Fitting a nanobody to a Nudix hydrolase

The surface this nanobody covers is a patch of largely hydrophobic strands, bordered by polar loops and a charged stretch of helix. It belongs to a Nudix hydrolase domain-containing protein from Alphaproteobacteria. All structures and binding effects here come from computation, not from measurement.

Target sequence: MTKYPEQPVPGVGVVVFKENNVLVIKRRNPPRKGQWSIPGGKQKLGETWQDTAKREVREETGIEIRLIGLVDVVDAIIEDDKKNKNGKINRGPLRKKTNVAYHYTLIDCAAYWESGSLMAGSDATEAEWWPIDRLKELQLWSETERIIQKAKSLRNKEMNVER

Starting nanobody: QVQLQESGGGLVEAGGSLRLSCLGSGLTLSGLDMGWFRQAPGKEREFVASIYGRDGGTNYADSVKGRFTISRDNAKNTVYLQMSSLKPEDTAVYYCAGRAAFNFNVWGQGTQVTVSS

Predicted structure:
């Protein structure tokens, strides 16, 4: 993550369903143990968010997906708690009026597994189909848990509208 | 630069209590999911407790449920772990961690808790 970005960083997260499972990945993280998350990453210049979703899932897991739709857009804004330390700090003019340390605009979407088998040894250290009923065991970021539940509702509406 | 600093560890007799603190510096903790993890010598780091930034919901490992309480004081930019009924098995280095988007993870340096029998 880039600290003190000059502008918000767009990212895409993807809830991928296969039956009653959701696709989760474990990334390599210092110190020592990765944590589970959904597939996703930074949007590249020239990509639509749909392009980013498909690319990130393919790169991280080897899976091809069929998009269901947009679930939510979430801002991850993390502030610096730093206050003016003293009047002796002469670091030149202070032009920033905000203490934003990190800022991501996250486009979260839902998809179905379409084809492919999970790849071992991708940029993620592991990828698994995980039962939706057991999400609490993974200690996901709370927004990811919320997004997965909202994605379930979107999927259910599509199944019911089929007629 | 250190963004999370744990304190409050030390040596305590079995059955005793300790309160760990995790102070944010250069990083506002409100809105982050915060957690405590621990690592005993020769073992893998394990989850202890977490508190959600969004709604304040809490989660505990089975091994500490009913004995440990995680809490947050946003005005002090601090997260706490109140530990009671301590057992020798609770001996470990305790780490504070924060997470948000994707793979945003911030870890403290750890504080040693040693529970004597």
């Amino acid at each position: 993550m880039t600290k003190y970005p000059e502008q918000p960083v767009p990212g895409v997260g993807v809830v991928v369903f296969k039956e009653n499972n959701v696709l989760v990945i474990k990334r390599r993280n210092p110190p020592r143990k990765g944590q589970w998350s959904i597939p996703g990453g930074k949007q590249k210049l020239g990509e639509t968010w749909q392009d980013t979703a498909k690319r990130e899932v393919r790169e991280e897991t080897g899976i091809e997906i069929r998009l269901i739709g947009l679930v939510d857009v979430v801002d991850a804004i993390i502030e610096d708690d730093k206050k003016n330390k003293n009047g002796k700090i002469n670091r030149g003019p202070l032009r920033k009026k905000t203490n934003v340390a990190y800022h991501y605009t996250l486009i979260d979407c839902a998809a179905y597994w379409e084809s492919g088998s999970l790849m071992a040894g991708s940029d993620a250290t592991e990828a698994e189909w995980w039962p939706i009923d057991r999400l609490k065991e993974l200690q996901l970021w709370s927004e990811t848990e919320r997004i997965i539940q909202k994605a379930k509702s979107l999927r259910n509406k599509e199944m019911n509208v089929e007629r | 630069q250190v963004q999370l600093q744990e304190s409050g560890g030390g040596l305590v007799e079995a059955g005793g209590s300790l309160r760990l603190s995790c102070l944010g510096s250069g990083l506002t903790l409100s809105g982050l999911d915060m957690g405590w993890f621990r690592q005993a010598p020769g073992k893998e780091r394990e989850f202890v407790a977490s508190i959600y930034g969004r709604d304040g919901g809490t989660n505990y490992a089975d091994s500490v449920k009913g004995r440990f309480t995680i809490s947050r004081d946003n005005a002090k930019n601090t997260v706490y772990l109140q530990m009671s009924s301590l057992k020798p098995e609770d001996t470990a280095v305790y780490y504070c961690a924060g997470r948000a988007a994707f793979n945003f993870n911030v870890w403290g340096q750890g504080t040693q808790v040693t529970v004597s029998s």

Residues are numbered sequentially along each chain, not by an antibody scheme. Each variant is made from, and compared with, the working design, the best sequence so far.

Once Y52N, R99K and F104L are introduced, the predicted interaction weakens. In the starting design, binder Tyr52 hydrogen-bonds to target Lys136 and Glu145, binder Arg99 to the backbone of target Trp36 and Gln139, and binder Phe104 rests on target Ile78 and Tyr102. The variant cannot be placed reliably, so which loss matters is unclear.

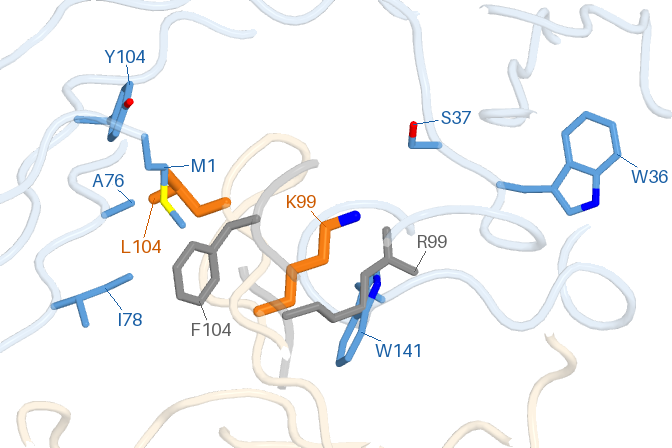
R99K and F104L near target Trp36, Ile78 and Trp141, with old side chains gray, new ones orange and target residues blue. Throughout, dashed lines are the polar contacts of just the one model drawn; the text counts only contacts that most of the models share.

With L32A, R99A and A101R in the sequence, affinity is expected to be far lower. These binder positions originally touch target Ile78, Trp141 and Leu106, respectively. No dependable pose emerges, but trimming two side chains and putting a long cation beside a leucine plausibly spoils the fit.

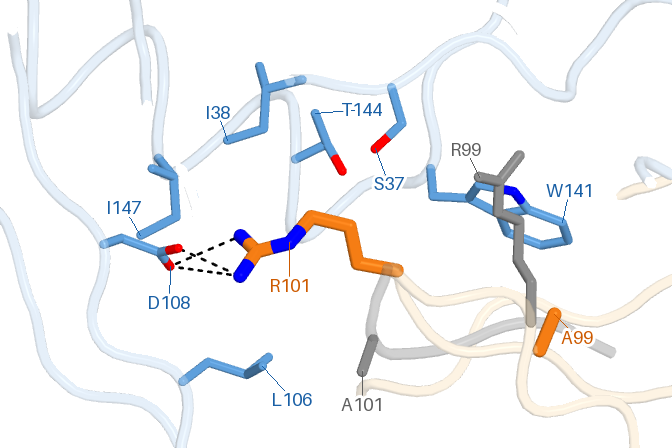
A101R and R99A near target Leu106, Asp108 and Trp141.

In this model, D33Q, R99L and F102S appear to leave the binder much worse at binding. Binder Asp33 normally hydrogen-bonds to target Ser142, while binder Phe102 lies against target Gly11, Gly40, Gly41 and Leu106. The new pose is uncertain, though serine seems too small to replace that ring, and leucine lacks arginine's hydrogen-bond donors.

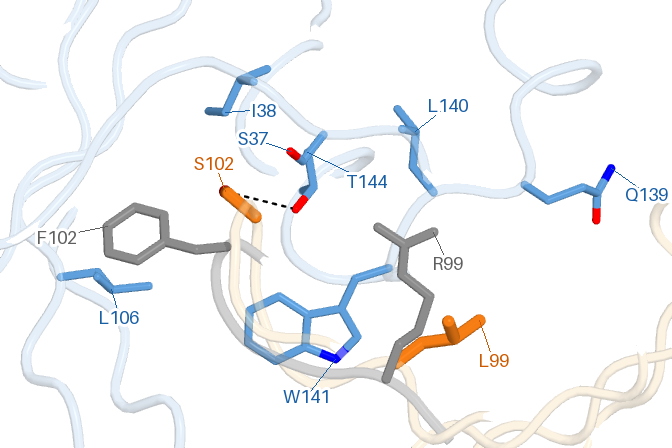
F102S and R99L near target Ile38, Leu106 and Trp141.

Under L27N and Y52T, computed affinity goes down. Asparagine makes a polar partner for target Ile78, and threonine is probably too short to reach target Lys136 and Glu145. No trustworthy structure is available to check either idea.

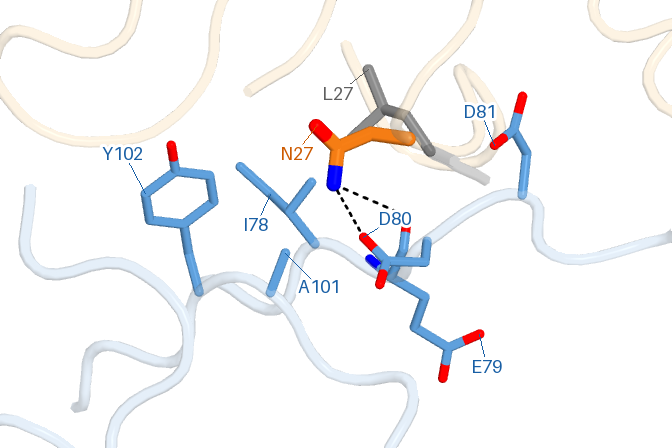
L27N near target Ile78, Asp81 and Tyr102.

For L27Y, N103F and N105E, the predicted verdict is an improved binder. Binder Tyr27 keeps the contact with target Ile78, although hydrogen bonds from binder positions 27 and 77 to target Asp81 disappear. In CDR3, Asn103 only grazes target Arg27, whereas Phe103 meets target Gly41, Tyr104 and Leu106. Binder Glu105 bonds to both backbone and side chain of target Gln35. Added hydrophobic burial may help, but the credit belongs to the set, which becomes the working design.

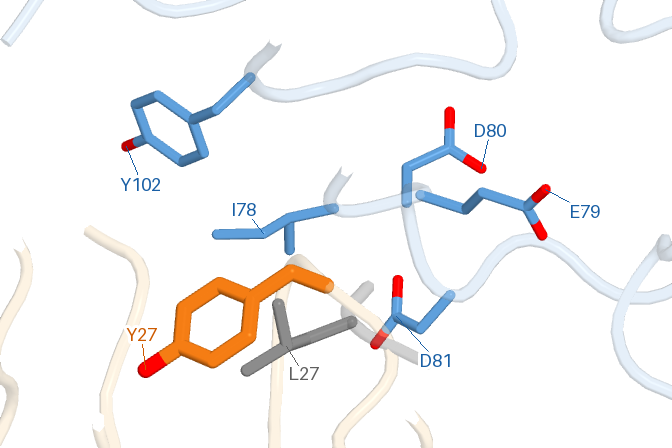
L27Y near target Ile78, Asp81 and Tyr102.

G26S, L32I and F102L seem to leave predicted affinity about intact. Binder Ser26 loses the backbone bond to target Asp81, and binder Ile32 scarcely reaches target Ile78. Binder Leu102 retains target Ile38 and Gly40 but gives up Val12, Gly13 and Leu106. A salt bridge from binder Glu44 to target Lys33 may compensate. The working design stays.

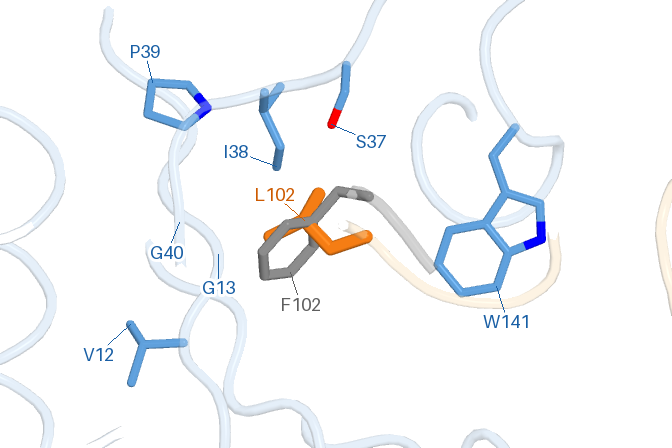
F102L near target Val12, Ile38 and Gly40.

Once D33Y is introduced, the modelled interaction weakens sharply. Binder Asp33 sits against target Trp141 and bonds to the backbone and side chain of target Ser142. The variant has no reliable pose, but this lone mutation suggests that a bulky ring cannot stand in for the compact carboxylate.

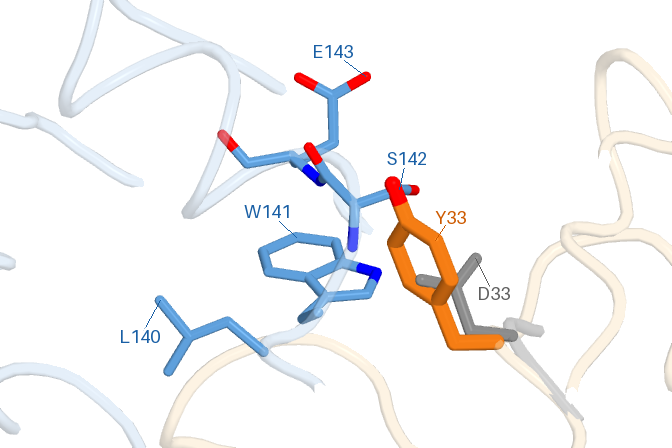
D33Y laid onto the earlier design's pose, near target Trp141 and Ser142.

Once F104A is in the sequence, affinity is predicted to be lower. Binder Phe104 covers target Ile78 and Tyr102, while alanine finds no lasting partner. The pose shifts and binder Ala100 also leaves target Ile78, so uncovering this hydrophobic patch is the likely cost.

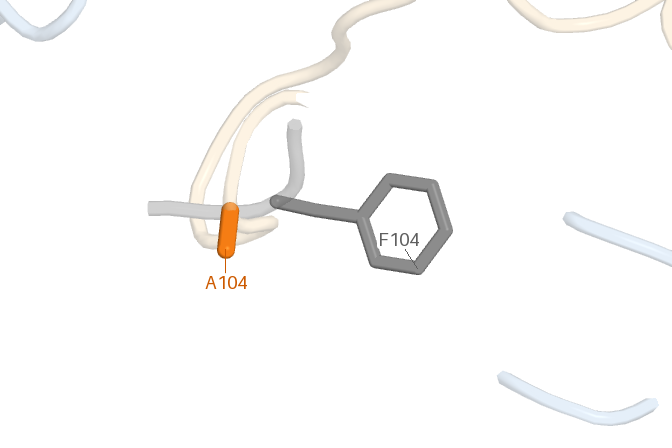
F104A, with the old binder laid onto the new pose and no target residue close enough to draw.

In this model, A101Y appears to make binding worse. Binder Ala101 touches target Trp141; tyrosine instead reaches target Leu106 and hydrogen-bonds to target Asp108. Its neighbor Phe102, however, loses target Val12 and a backbone bond to target Ser37. New contacts may not repay the disturbance next door.

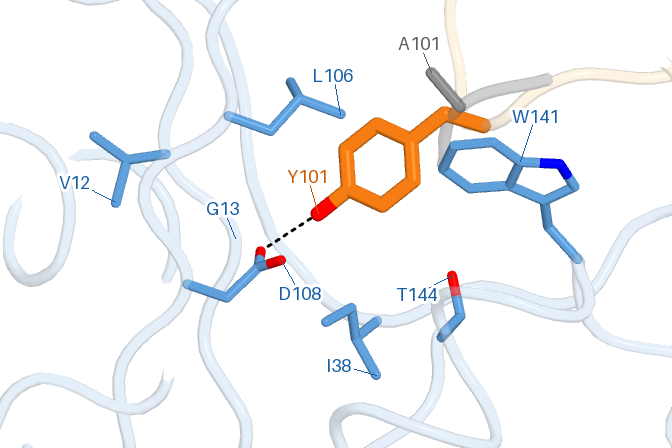
A101Y near target Leu106, Asp108 and Trp141.

Under N59D, predicted affinity falls. Either side chain merely brushes target Gln139, so the local contacts do not explain the result. Other contacts rearrange, including the loss of the bond from binder Tyr52 to target Glu145.

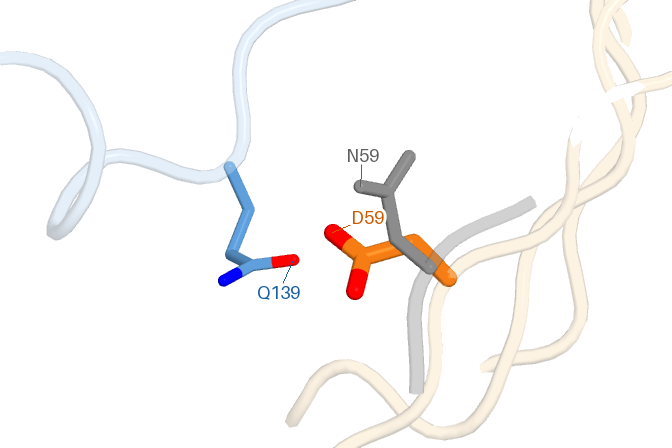
N59D beside target Gln139.

For Y27F, D33A and R99G, the computed verdict is a severely impaired binder. It cannot be positioned with confidence. Phenylalanine could still cover target Ile78, so suspicion falls on removing the binder side chains that bond to target Ser142 and Trp36.

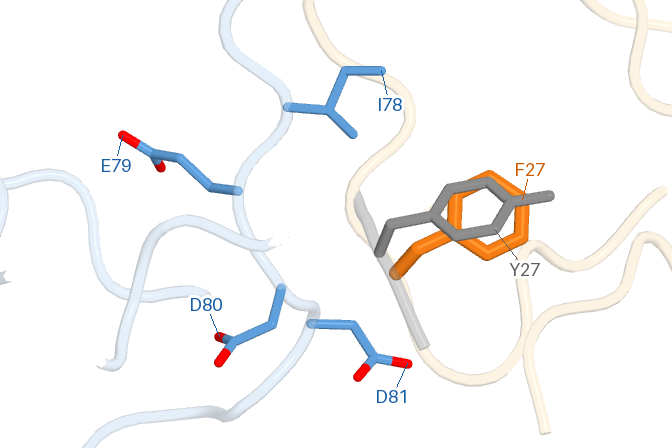
Y27F laid onto the earlier design's pose, near target Ile78 and Asp81.

R54Y, R99Y and F104D seem to diminish predicted affinity greatly. They remove binder Arg54's salt bridge to target Glu143, replace binder Arg99 against target Gln35 and Trp141, and put a charge where a ring covers target Ile78 and Tyr102. Each could hurt, and the resulting pose is unresolved.

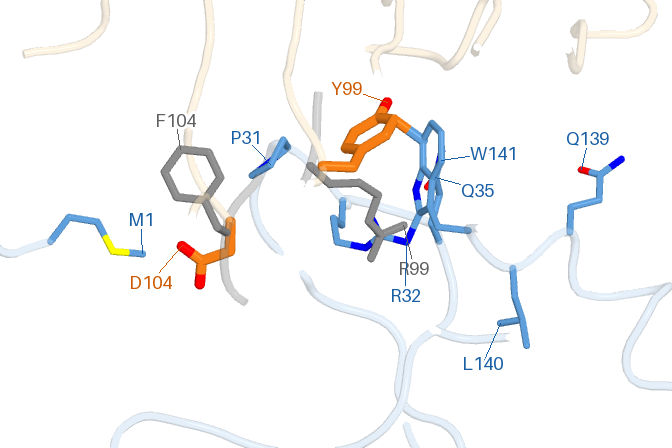
R99Y and F104D near target Met1, Gln35 and Trp141.

Once G26T and T28R are introduced, the predicted interaction strengthens. In CDR1, Arg28 preserves the backbone pairing with target Glu79, forms a salt bridge with target Asp81 and reaches target Gly92 and Leu94. A long cation plausibly suits this acidic edge, despite target Arg91 nearby. Binder Thr26 loses glycine's backbone bond to target Asp81. Both mutations enter the working design, their separate effects unknown.

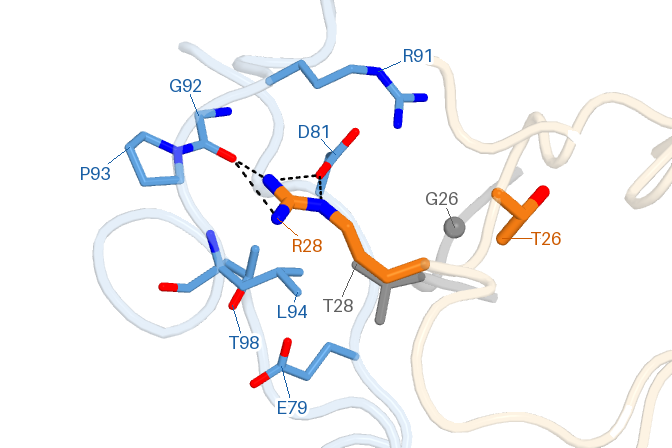
T28R and G26T near target Glu79, Asp81, Arg91 and Leu94.

With T26G, A100F and F104A in the sequence, affinity is expected to be higher. Binder Phe100 trades alanine's contact with target Trp141 for Met1 and Tyr102, keeping Ile78. The pose shifts, and binder Ala104 meets target Met1 and Tyr104. Restored binder Gly26 bonds to target Lys3 and Asp81, while binder Arg28's salt bridge moves to target Glu79. F104A alone is predicted to hurt, so the ring at 100 probably takes over the patch vacated by the ring at 104. All three are carried forward.

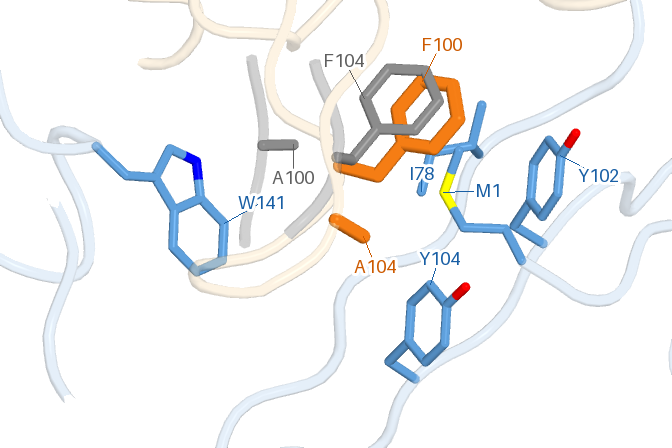
A100F and F104A near target Met1, Ile78, Tyr102 and Tyr104.

In this model, R28T, R99L and A101S appear to leave the binder far worse at binding. Binder Thr28 keeps the backbone pairing with target Glu79 but not the salt bridge. Binder Leu99 loses arginine's bonds to target Gln35, Trp36 and Gln139, while binder Ser101 still touches target Trp141. The pose moves, and binder Phe100 leaves target Met1 and Tyr102.

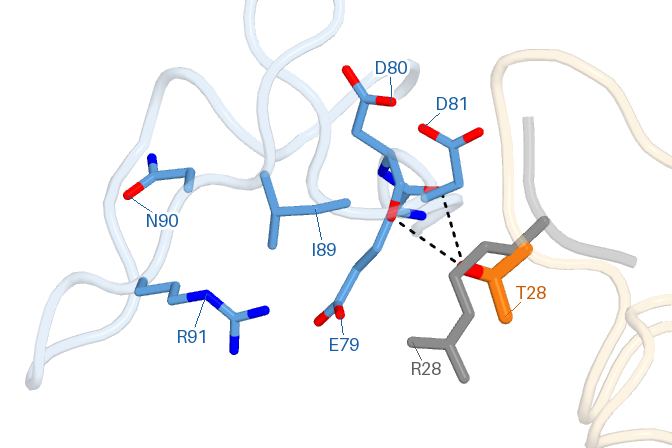
R28T near target Glu79, Asp80 and Ile89.

Under G53A, R99L and A101S, computed affinity drops steeply. No credible pose is found. Binder Gly53 has no stable target contact to lose, so the loss of binder Arg99's hydrogen bonds is again a plausible cause.

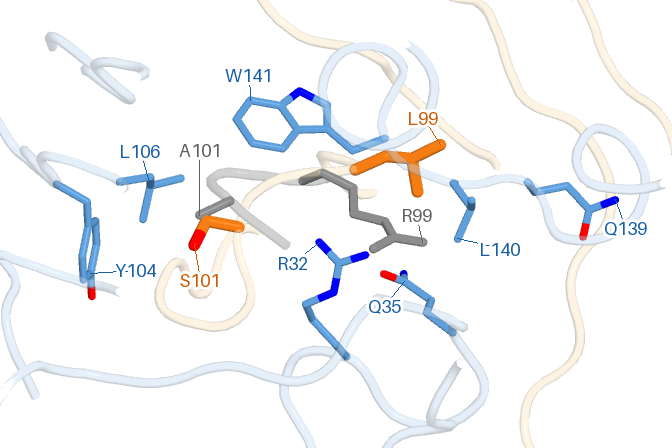
R99L and A101S near target Gln35, Gln139 and Trp141.

For A101S alone, the predicted verdict is an improved binder. Serine keeps alanine's contact with target Trp141 and adds Leu106, while binder Arg99 gains target Leu140. No new hydrogen bond appears, so a snugger fit may be responsible. The mutation joins the working design, and the result points further toward R99L as the trouble in the two preceding variants.

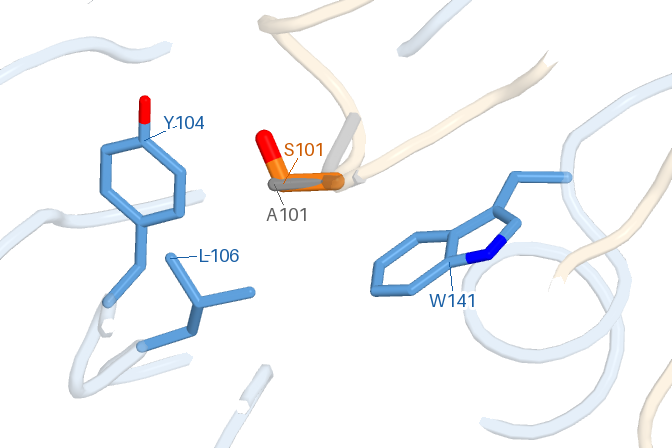
A101S near target Tyr104, Leu106 and Trp141.

R54Y, S101R and F102Y seem to diminish modelled affinity severely. Binder Tyr54 loses the salt bridge to target Glu143, although binder Arg101 forms one instead. Binder Tyr102 bonds to the backbone of target Gly13 but surrenders much of phenylalanine's packing, along with its backbone bonds to target Arg27 and Ser37. Binder Arg99 also loses target Trp36, suggesting that the larger side chains unseat CDR3.

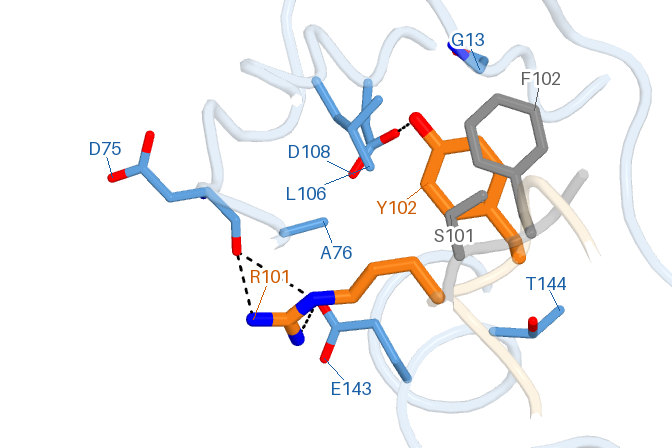
F102Y and S101R near target Gly13, Leu106 and Glu143.

The best design overall carries L27Y, T28R, A100F, A101S, N103F, F104A and N105E. It is predicted to bind far better than the start, with a confidently modelled interface.

Final sequence: QVQLQESGGGLVEAGGSLRLSCLGSGYRLSGLDMGWFRQAPGKEREFVASIYGRDGGTNYADSVKGRFTISRDNAKNTVYLQMSSLKPEDTAVYYCAGRFSFFAEVWGQGTQVTVSS

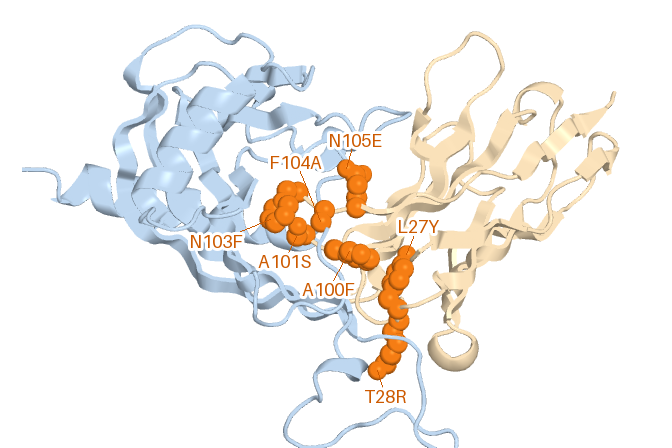
The whole final complex, with the target pale blue, the binder pale orange and side chains that differ from the start as orange spheres.

The predictions favor a CDR3 that spreads hydrophobic rings over the target's strands: binder Phe100 on target Ile78 and Tyr102, binder Phe102 among target Val12, Ile38 and Leu106, and binder Phe103 on target Tyr104 and Leu106. Leucine at binder position 102 is tolerated in one combination. Binder position 101 does best with a small serine, and alanine at 104 is favored only in designs with a ring at 100.

Around this core, they favor polar anchors: binder Asp33 at target Ser142, binder Arg99 along target Trp141 and bonded to nearby backbone, and binder Glu105 at target Gln35. Binder Tyr52 and Arg54 engage the helix, while binder Tyr27 covers target Ile78 and binder Arg28 faces the acidic edge. Most of these assignments rest on grouped mutations.

The predictions argue against tyrosine at binder position 33 or 101, aspartate at 59, and stripping the ring from the patch formed by target Ile78 and Tyr102. They also favor keeping binder Arg99: it is never mutated alone, but every variant that replaces it is predicted to bind worse.